# Nanobody variants against a mycobacterial antitoxin-domain protein

The target is an antitoxin Xre/MbcA/ParS-like toxin-binding domain-containing protein from Mycobacterium.

Target sequence: MGAAASQGGRVNLLGPGKQQIFDLAKQKMGDQVYQWLVTPQPQWEGMHNATPHGLLESGCPACLNAVLEQVEGMPDGD

Starting nanobody (VHH) sequence: EVQLVESGGGLVQAGGSLRLSCVASGIGADTPFLAWYRQPPGNERDWVATIYKDITRYADSVKGRFTVSRDNAKNTLYLQMNSLEPEDTATYYCWDLPNDIWGQGTLVTVSS

Predicted starting complex, target first:
């Protein structure tokens, strides 16, 4: 279930999926999330800059899923 | 608190060029992650370009035509738009991801 959320005065026109994935990544990685967003990933070669940011902004459901799967596999930050 | 103000939009003919500015002000305005998005009339907001530190990334639709840059001394993000097409018509917004702050937007209209 994707709950729509608008926090801190921003508008998320693509709904909660992208925001939810980013929030989880931020929780796990802290400030390293920003570098991660723009870093090409070998497993995504040929897809939308091959970066988490590019995939999240692609409008492609499979692309969002790929990023979510990577984030879910990360160690919890605690 | 950070505030973002876009400027530089206007009416331009196809094939032309335009440079947009986004000035960041307030406490925390020297943010490392800034992006341009655009919203064509009647459509959703689409990503255009991102700059993080010295790293730049571009949506496929604008690669080779648009260049994002910034002047850290002025806390200003720029978007140089070349070879403009009618499909580039949109309201352009800048976004500060770490602070989750958007500007109010600046309208670009490209006539054929």
């Amino acid at each position: 279930m994707g709950a729509a959320a608008s926090q801190g005065g921003r508008v998320n026109l693509l709904g909660p999926g992208k925001q939810q994935i980013f929030d989880l990544a931020k929780q796990k990685m802290g400030d390293q999330v920003y570098q991660w967003l723009v870093t090409p990933q070998p497993q995504w070669e040929g897809m939308h800059n091959a970066t988490p940011h590019g995939l999240l902004e692609s409008g492609c459901p499979a692309c969002l899923n790929a990023v979510l799967e990577q984030v879910e596999g990360m160690p919890d930050g605690d | 608190e950070v505030q973002l103000v876009e400027s530089g939009g206007g009416l331009v003919q196809a094939g032309g060029s335009l440079r947009l500015s986004c000035v960041a002000s307030g406490i925390g305005a020297d943010t490392p992650f800034l992006a341009w998005y655009r919203q064509p009339p009647g459509n959703e907001r689409d990503w255009v370009a991102t700059i993080y530190k010295d790293i730049t990334r571009y949506a496929d639709s604008v690669k080779g035509r648009f260049t994002v840059s910034r002047d850290n001394a002025k806390n200003t993000l720029y978007l140089q738009m070349n070879s403009l097409e009618p499909e580039d018509t949109a309201t352009y917004y800048c976004w500060d991801l770490p602070n989750d702050i958007w500007g109010q937007g600046t309208l670009v209209t490209v006539s054929s």

The target site comprises helical residues Phe22, Tyr34, Gln35, Leu37, Val38, His53, Gly54 and Glu57, and loop residues His48, Asn49 and Thr51. The binder approaches it with all three CDRs and framework residues Tyr37 and Trp47. Numbering is sequential along each chain, rather than by an antibody scheme.

All structures and binding effects here are computed, not measured. Each variant is built from and compared with the working design, the best one so far.

## 1. R57E

R57E is a predicted gain for binding. In CDR2, binder Arg57 hydrogen-bonds to the backbone of target Val38 and rests against Pro40 and Asn49. The shorter, acidic glutamate instead accepts a hydrogen bond from target Thr51 and contacts Asn49 and His53.

The pose shifts: binder Phe33 loses target Val38, while framework Asp60 and Lys63 gain hydrogen bonds to target His48 and Asn49, respectively. Closer engagement of this polar loop probably explains the gain. R57E enters the working design.

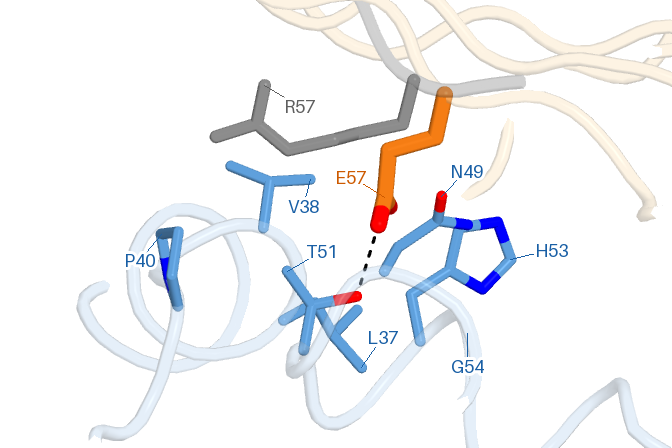
R57E near target Val38, Asn49, Thr51 and His53, with the old side chain gray, the new one orange and target residues blue. The close-ups each come from a single predicted structure, whose polar contacts are dashed; a bond that most other predictions lack is treated as absent in the text.

## 2. F33A and Y58F

The predicted affinity of the F33A/Y58F variant comes out far behind. No reliable complex is modelled. Alanine removes the CDR1 ring that covers target Tyr34 and Leu37. Binder residue 58 bonds to target Asn49 through its backbone, which phenylalanine retains, so the missing ring is the likelier cause, although neither mutation is isolated.

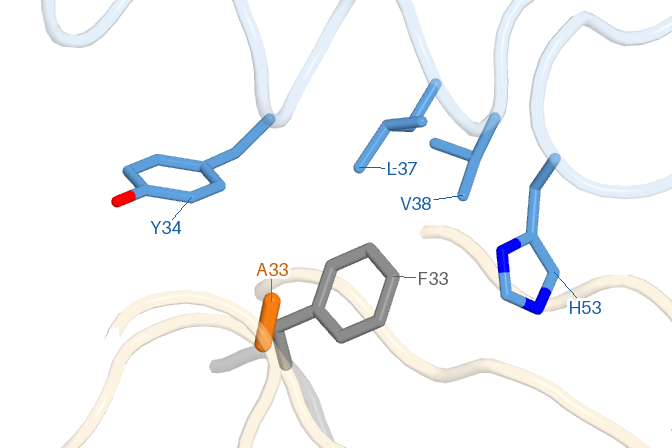
F33A beside target Tyr34, Leu37, Val38 and His53.

## 3. L97I

With L97I, the binder is expected to bind far worse. In CDR3, Leu97 lies against target Phe22 and Tyr34, whereas isoleucine holds no consistent contact. Binder Phe33 regains target Val38, but binder Asp60 loses its bond to His48. The two isomers are similarly hydrophobic, which suggests that branching close to the backbone suits this position poorly.

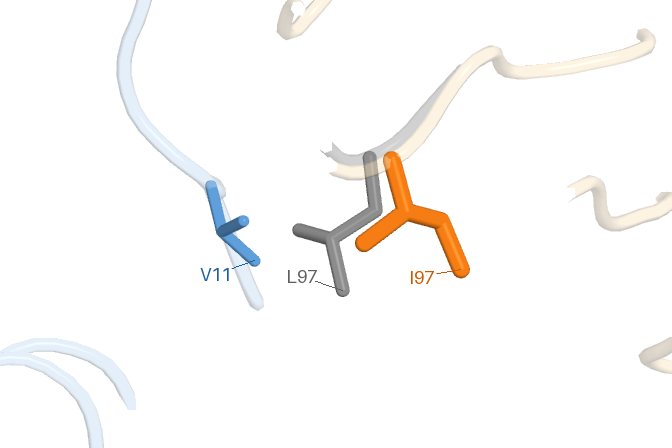
L97I with target Val11, the old binder superimposed on the new pose.

## 4. L97R and P98V

Introducing L97R and P98V brings a predicted improvement in binding. Binder Arg97 keeps the contacts with target Phe22 and Tyr34, adds Leu37 and forms a salt bridge with target Glu57. Arginine's aliphatic stem can lie along a hydrophobic surface while its charged tip reaches an acid. Binder Val98 touches target Tyr34, as proline did.

Elsewhere, binder Phe33 gains target Val38 and His53, binder Lys53 bonds to Gln35, and binder Lys63 loses Asn49. The credit cannot be divided between the mutations, and both are carried forward.

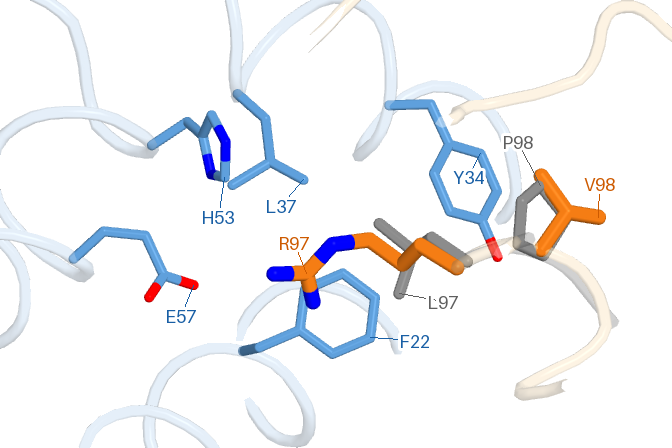
L97R and P98V with target Phe22, Tyr34, Leu37, His53 and Glu57.

## 5. F33L and R97F

Relative to the working design, F33L with R97F greatly weakens the modelled association. Binder Leu33 reaches only target Tyr34, giving up Leu37, Val38 and His53. Binder Phe97 contacts Tyr34, Leu37 and His53, but loses Phe22 and the salt bridge. The bond from binder Lys53 to target Gln35 also disappears. A ring at 97 apparently cannot make up for these losses.

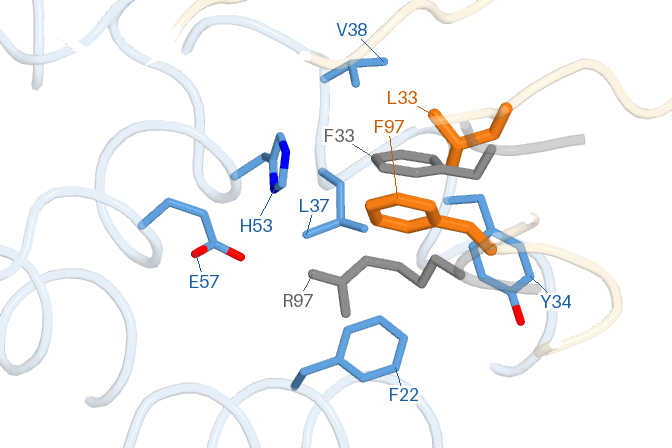
F33L and R97F with target Phe22, Tyr34, Leu37, Val38, His53 and Glu57.

## 6. F33E and Y52F

The predicted effect of F33E and Y52F is much weaker binding. The model finds no dependable placement. Glutamate puts a charge where binder Phe33 meets target Tyr34, Leu37, Val38 and His53, a plausibly costly change on a largely nonpolar surface. Y52F removes only the hydroxyl from the CDR2 ring that lies against target Tyr34, Gln35 and Val38, and its own effect is unresolved.

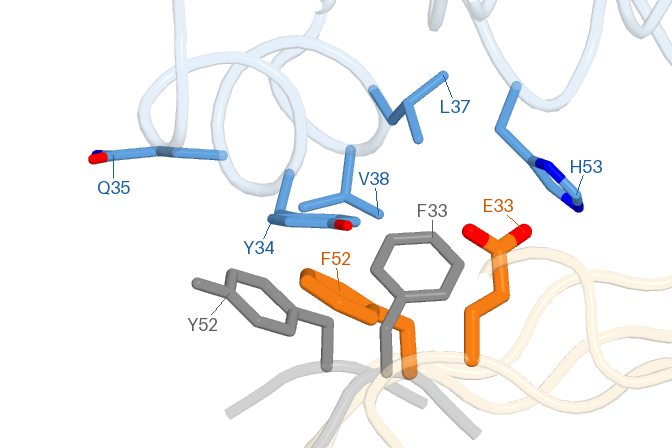
F33E and Y52F with target Tyr34, Gln35, Leu37, Val38 and His53.

## 7. Y52M and R97N

Y52M with R97N is a large predicted loss for binding. The binder's position becomes uncertain. Methionine replaces a flat ring with a flexible chain, and asparagine lacks the length and charge with which binder Arg97 spans target Phe22, Tyr34, Leu37 and Glu57. Either change could be responsible.

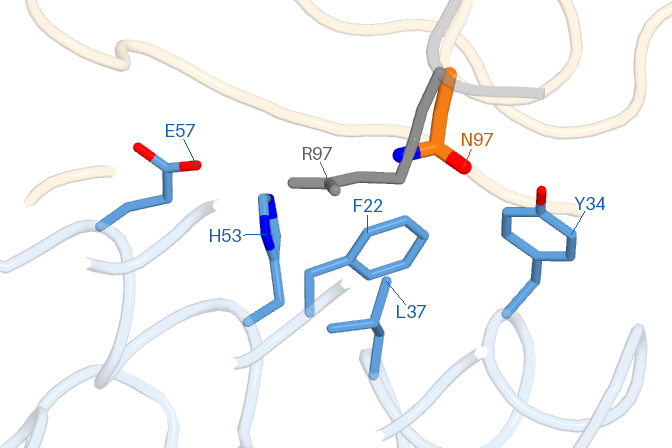
R97N near target Phe22, Tyr34, Leu37 and Glu57, with the variant superimposed on the earlier pose.

## 8. Y52R, I55M and Y58D

The computed affinity of the Y52R/I55M/Y58D variant falls far behind. Binder Arg52 retains the tyrosine's partners and adds a hydrogen bond to target Gln35, while Met55 touches Val38 as isoleucine did. The pose shifts, however, and binder Asp58 only grazes target Asn49, without the backbone bond. The largely preserved contacts do not explain a decline of this size.

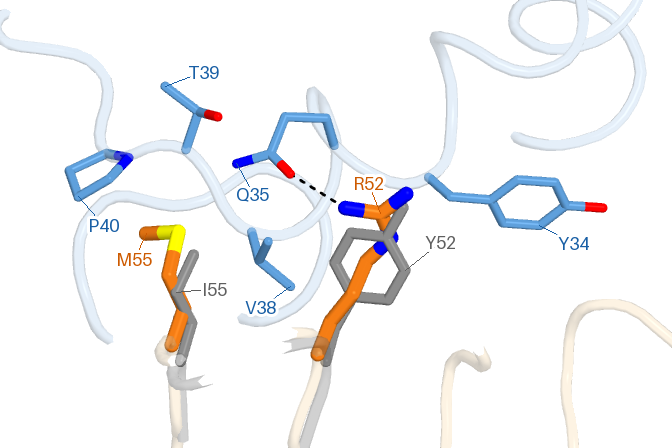
Y52R and I55M with target Tyr34, Gln35, Val38 and Pro40.

## 9. Y52I and E57Y

As for Y52I and E57Y, the binder ends up with far worse predicted binding. No well-defined complex emerges. Isoleucine removes the ring at 52, and a bulky, neutral tyrosine replaces binder Glu57, which bonds to target Thr51 among Val38, Asn49 and His53. Both the helix and loop contacts are probably disturbed.

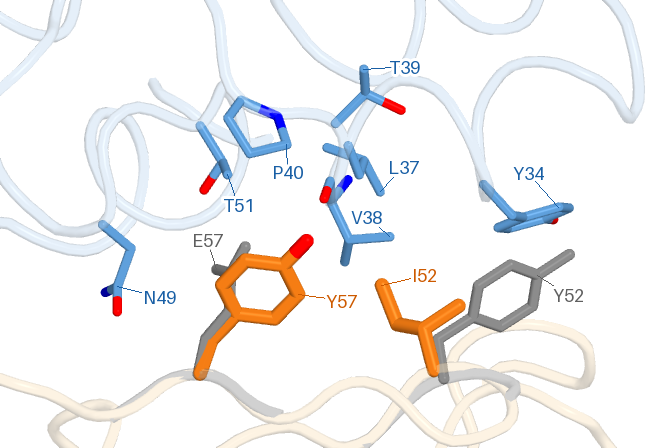
Y52I and E57Y near target Tyr34, Val38, Asn49 and Thr51, with the variant superimposed on the earlier pose.

## 10. F33W, I55Q and Y58K

Introducing F33W, I55Q and Y58K gives an improvement in predicted binding. Binder Trp33 presents a broader ring to the same target residues, Tyr34, Leu37, Val38 and His53. Binder Gln55 trades a nonpolar contact with Val38 for a hydrogen bond to Gln35, which binder Lys53 releases. Binder Lys58 keeps the backbone bond to target Asn49, and binder Glu57 and Lys63 now bond to that residue too.

Fuller coverage of the helix and a richer polar network may both contribute. All three mutations join the working design.

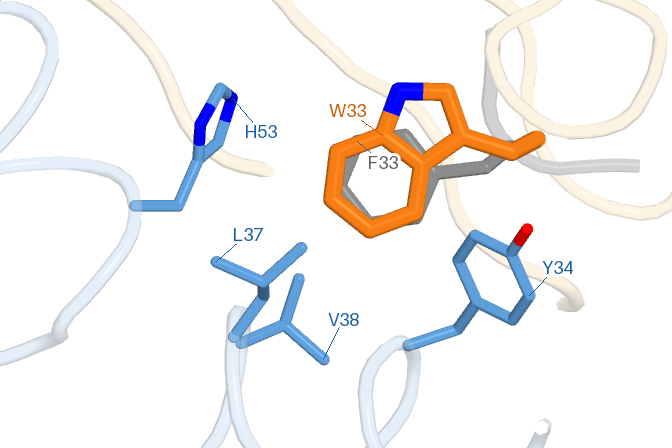
F33W against target Tyr34, Leu37, Val38 and His53.

## 11. Y52F and R97Y

Y52F with R97Y sharply weakens the predicted association. The variant cannot be placed reliably. Binder residue 52 keeps its ring but loses its hydroxyl, while residue 97 exchanges a flexible cation for a rigid ring that cannot form a salt bridge with target Glu57. The second is the more drastic change, but this pair does not separate them.

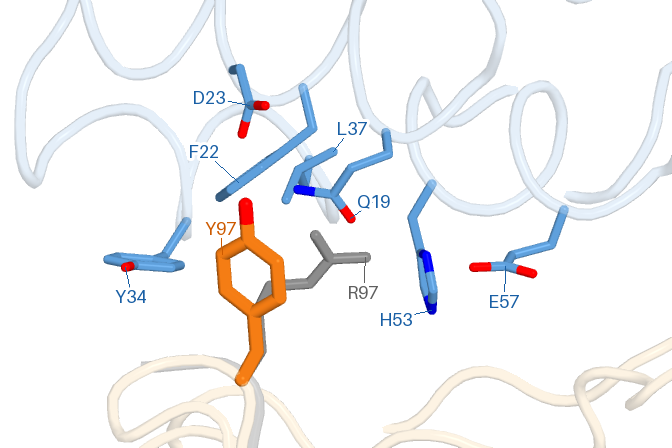
R97Y near target Phe22, Tyr34, Leu37 and Glu57, with the variant superimposed on the earlier pose.

## 12. T50H, K58R and R97K

The expected effect of T50H, K58R and R97K is far weaker binding. In CDR2, binder His50 touches target Val38 and His53 but loses the threonine's hydrogen bond to His53. Binder Trp47 also loses its bond to that histidine, and binder Glu57 its contact with it, suggesting that the larger side chain disrupts this cluster.

Binder Arg58 keeps the backbone bond, and Lys97 keeps the nonpolar contacts without the salt bridge. No mutation is isolated.

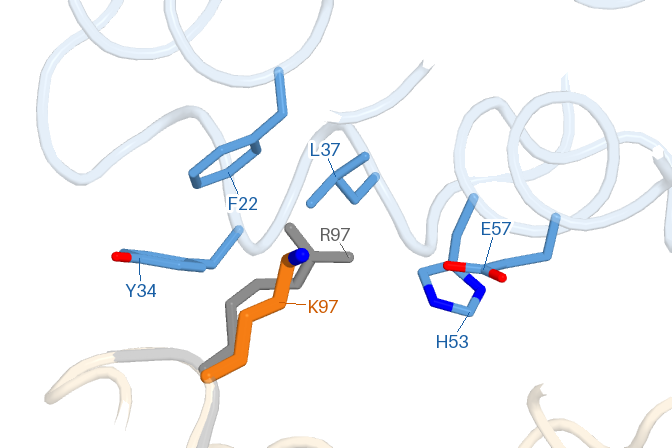
R97K with target Phe22, Tyr34, Leu37, His53 and Glu57.

## 13. Y52S and Q55Y

Y52S with Q55Y amounts to a large loss in predicted binding. The modelled arrangement is unreliable. Serine is probably too small to cover target Tyr34, Gln35 and Val38, and tyrosine removes the binder amide that bonds to Gln35. An aromatic ring at 55 does not appear to substitute for one at 52.

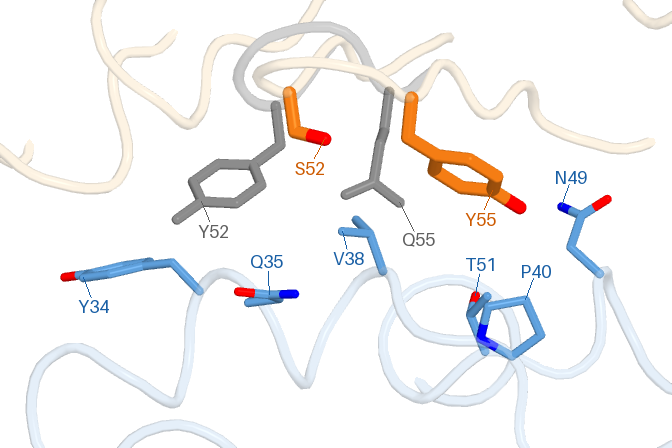
Y52S and Q55Y with target Tyr34, Gln35, Val38 and Pro40.

## 14. Y52N

The predicted affinity of the Y52N variant comes out far behind. This mutation alone leaves the binder without a credible placement. Asparagine can form hydrogen bonds but offers little surface to target Tyr34, Gln35 and Val38, so the broad ring of binder Tyr52 is probably what matters.

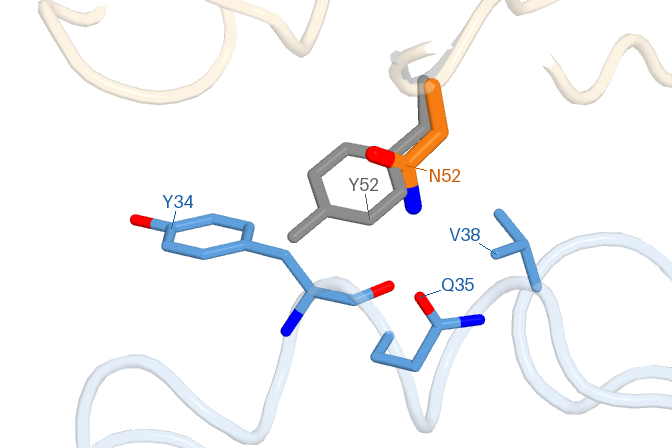
Y52N near target Tyr34, Gln35 and Val38, with the variant superimposed on the earlier pose.

## 15. T50P, R97G and V98L

With T50P, R97G and V98L, the binder is predicted to bind far worse. No trustworthy complex results. Proline removes the hydroxyl beside target His53 and may distort the binder's strand, glycine deletes the side chain facing Phe22 and Leu37, and leucine adds bulk near Tyr34. Their individual effects cannot be distinguished.

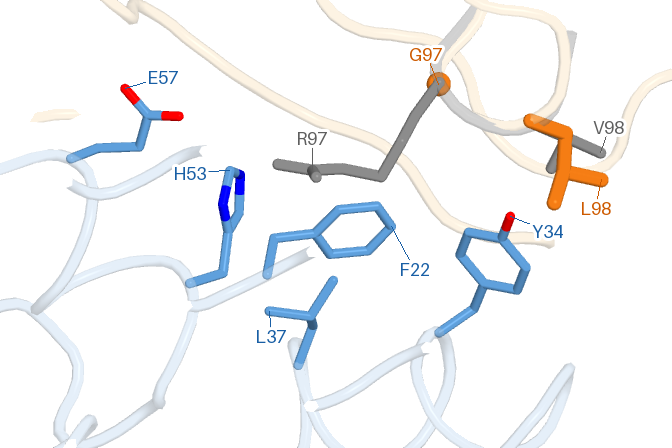
R97G and V98L near target Phe22, Tyr34, Leu37 and Glu57, with the variant superimposed on the earlier pose.

## 16. K58D and R97K

Introducing K58D and R97K produces essentially no shift in predicted binding. Binder Asp58 keeps the backbone bond to target Asn49 despite the charge reversal. Binder Lys97 still lies along Phe22, Tyr34 and Leu37, without the salt bridge to target Glu57.

Unless the mutations offset each other, the bridge is dispensable and the flexible stem matters more. This also makes T50H the leading suspect in variant 12. The working design is unchanged.

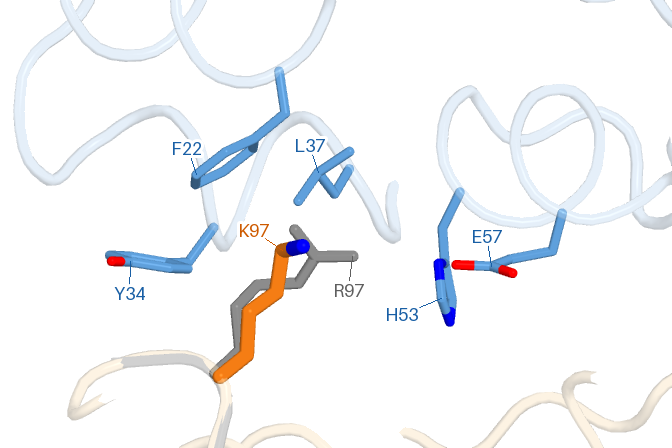
R97K beside target Phe22, Tyr34, Leu37, His53 and Glu57.

## 17. W33F, Q55I and V98P

Relative to the working design, W33F, Q55I and V98P weaken the predicted association. All three restore starting residues. Binder Phe33 keeps target Tyr34 and Leu37 but loses Val38 and His53, Ile55 exchanges the Gln35 bond for contact with Val38, and Pro98 still touches Tyr34. The result supports tryptophan, glutamine and valine as a group, without ranking them.

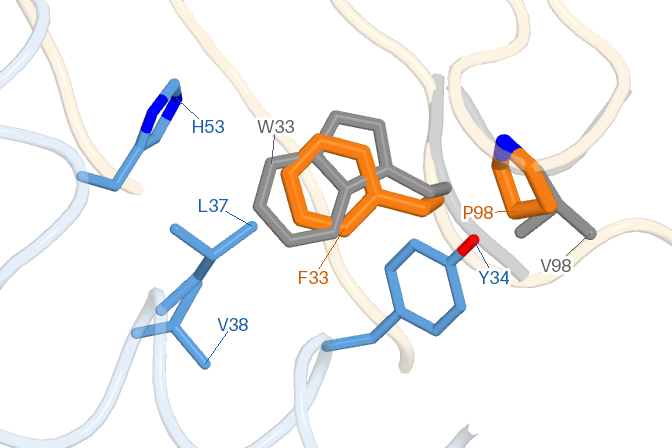
W33F and V98P with target Tyr34, Leu37, Val38 and His53.

## 18. W33R and Y52D

The computed effect of W33R and Y52D is much weaker binding. The binder has no convincing position on the target. Both rings over target Tyr34 and Val38 become charged side chains, which probably lose surface contact and are costly to withdraw from water.

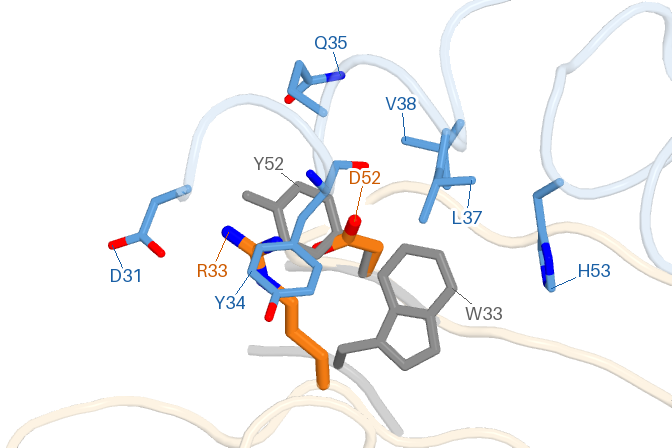
W33R and Y52D near target Tyr34, Gln35, Leu37 and Val38, with the variant superimposed on the earlier pose.

## 19. R97Y

R97Y is a large predicted loss for binding. No reliable complex is obtained, so this mutation alone could account for variant 11. Since lysine appears tolerated without a salt bridge, and leucine also fits, the likelier problem is accommodating a rigid ring beside target Phe22, Tyr34 and Leu37.

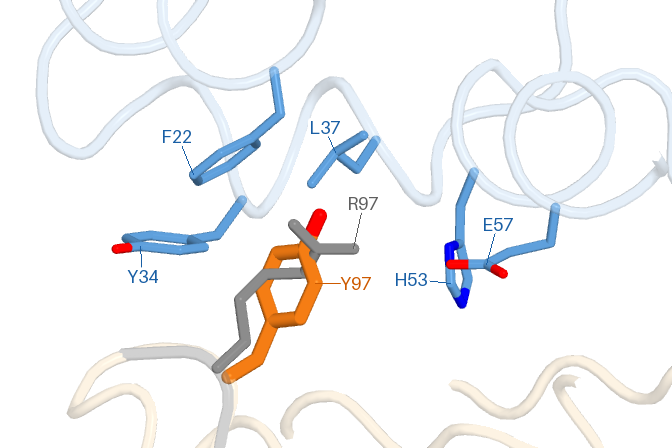
R97Y among target Phe22, Tyr34, Leu37, His53 and Glu57, with the variant superimposed on the earlier pose.

## Final design

The best design is variant 10, carrying F33W, I55Q, R57E, Y58K, L97R and P98V. It is predicted to bind far better than the starting nanobody, and its interface is modelled with confidence.

Final sequence: EVQLVESGGGLVQAGGSLRLSCVASGIGADTPWLAWYRQPPGNERDWVATIYKDQTEKADSVKGRFTVSRDNAKNTLYLQMNSLEPEDTATYYCWDRVNDIWGQGTLVTVSS

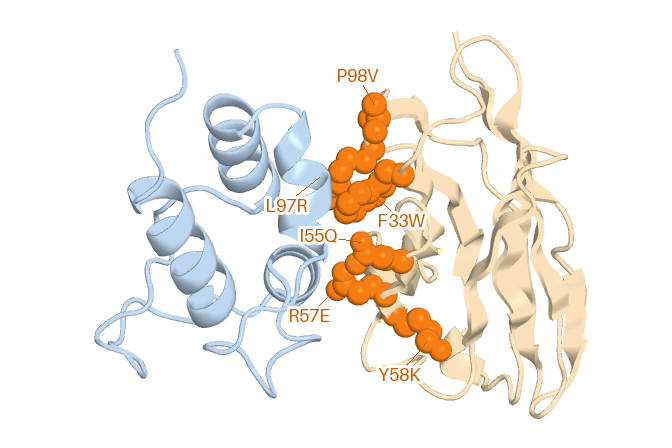
The final complex, with the target pale blue, the binder pale orange and side chains that differ from the start as orange spheres.

## What the target wants from a binder

The predictions favor aromatic cover for the helical patch around target Tyr34 and Val38, supplied by binder Trp33 and Tyr52. Every replacement of Tyr52 accompanies a large decline, although only asparagine is tested alone. Beside target Phe22 and Leu37, they favor a long, flexible side chain at binder position 97: arginine, with lysine apparently tolerated. Binder Val98 adds contact with Tyr34.

Around this core, the favored contacts are polar. Binder Gln55 bonds to target Gln35, binder Glu57 to Asn49 and Thr51, and binder Thr50 and Trp47 to His53. Framework Tyr37, Asp60 and Lys63 bond to target Glu57, His48 and Asn49, respectively. Binder position 58 acts through its backbone and seems to accept varied side chains.

The predictions argue against small or charged residues at binder position 33, loss of the ring at 52, and isoleucine, aromatic or very short residues at 97. Histidine or proline at 50 also looks unfavorable, though much of this evidence comes from combined mutations.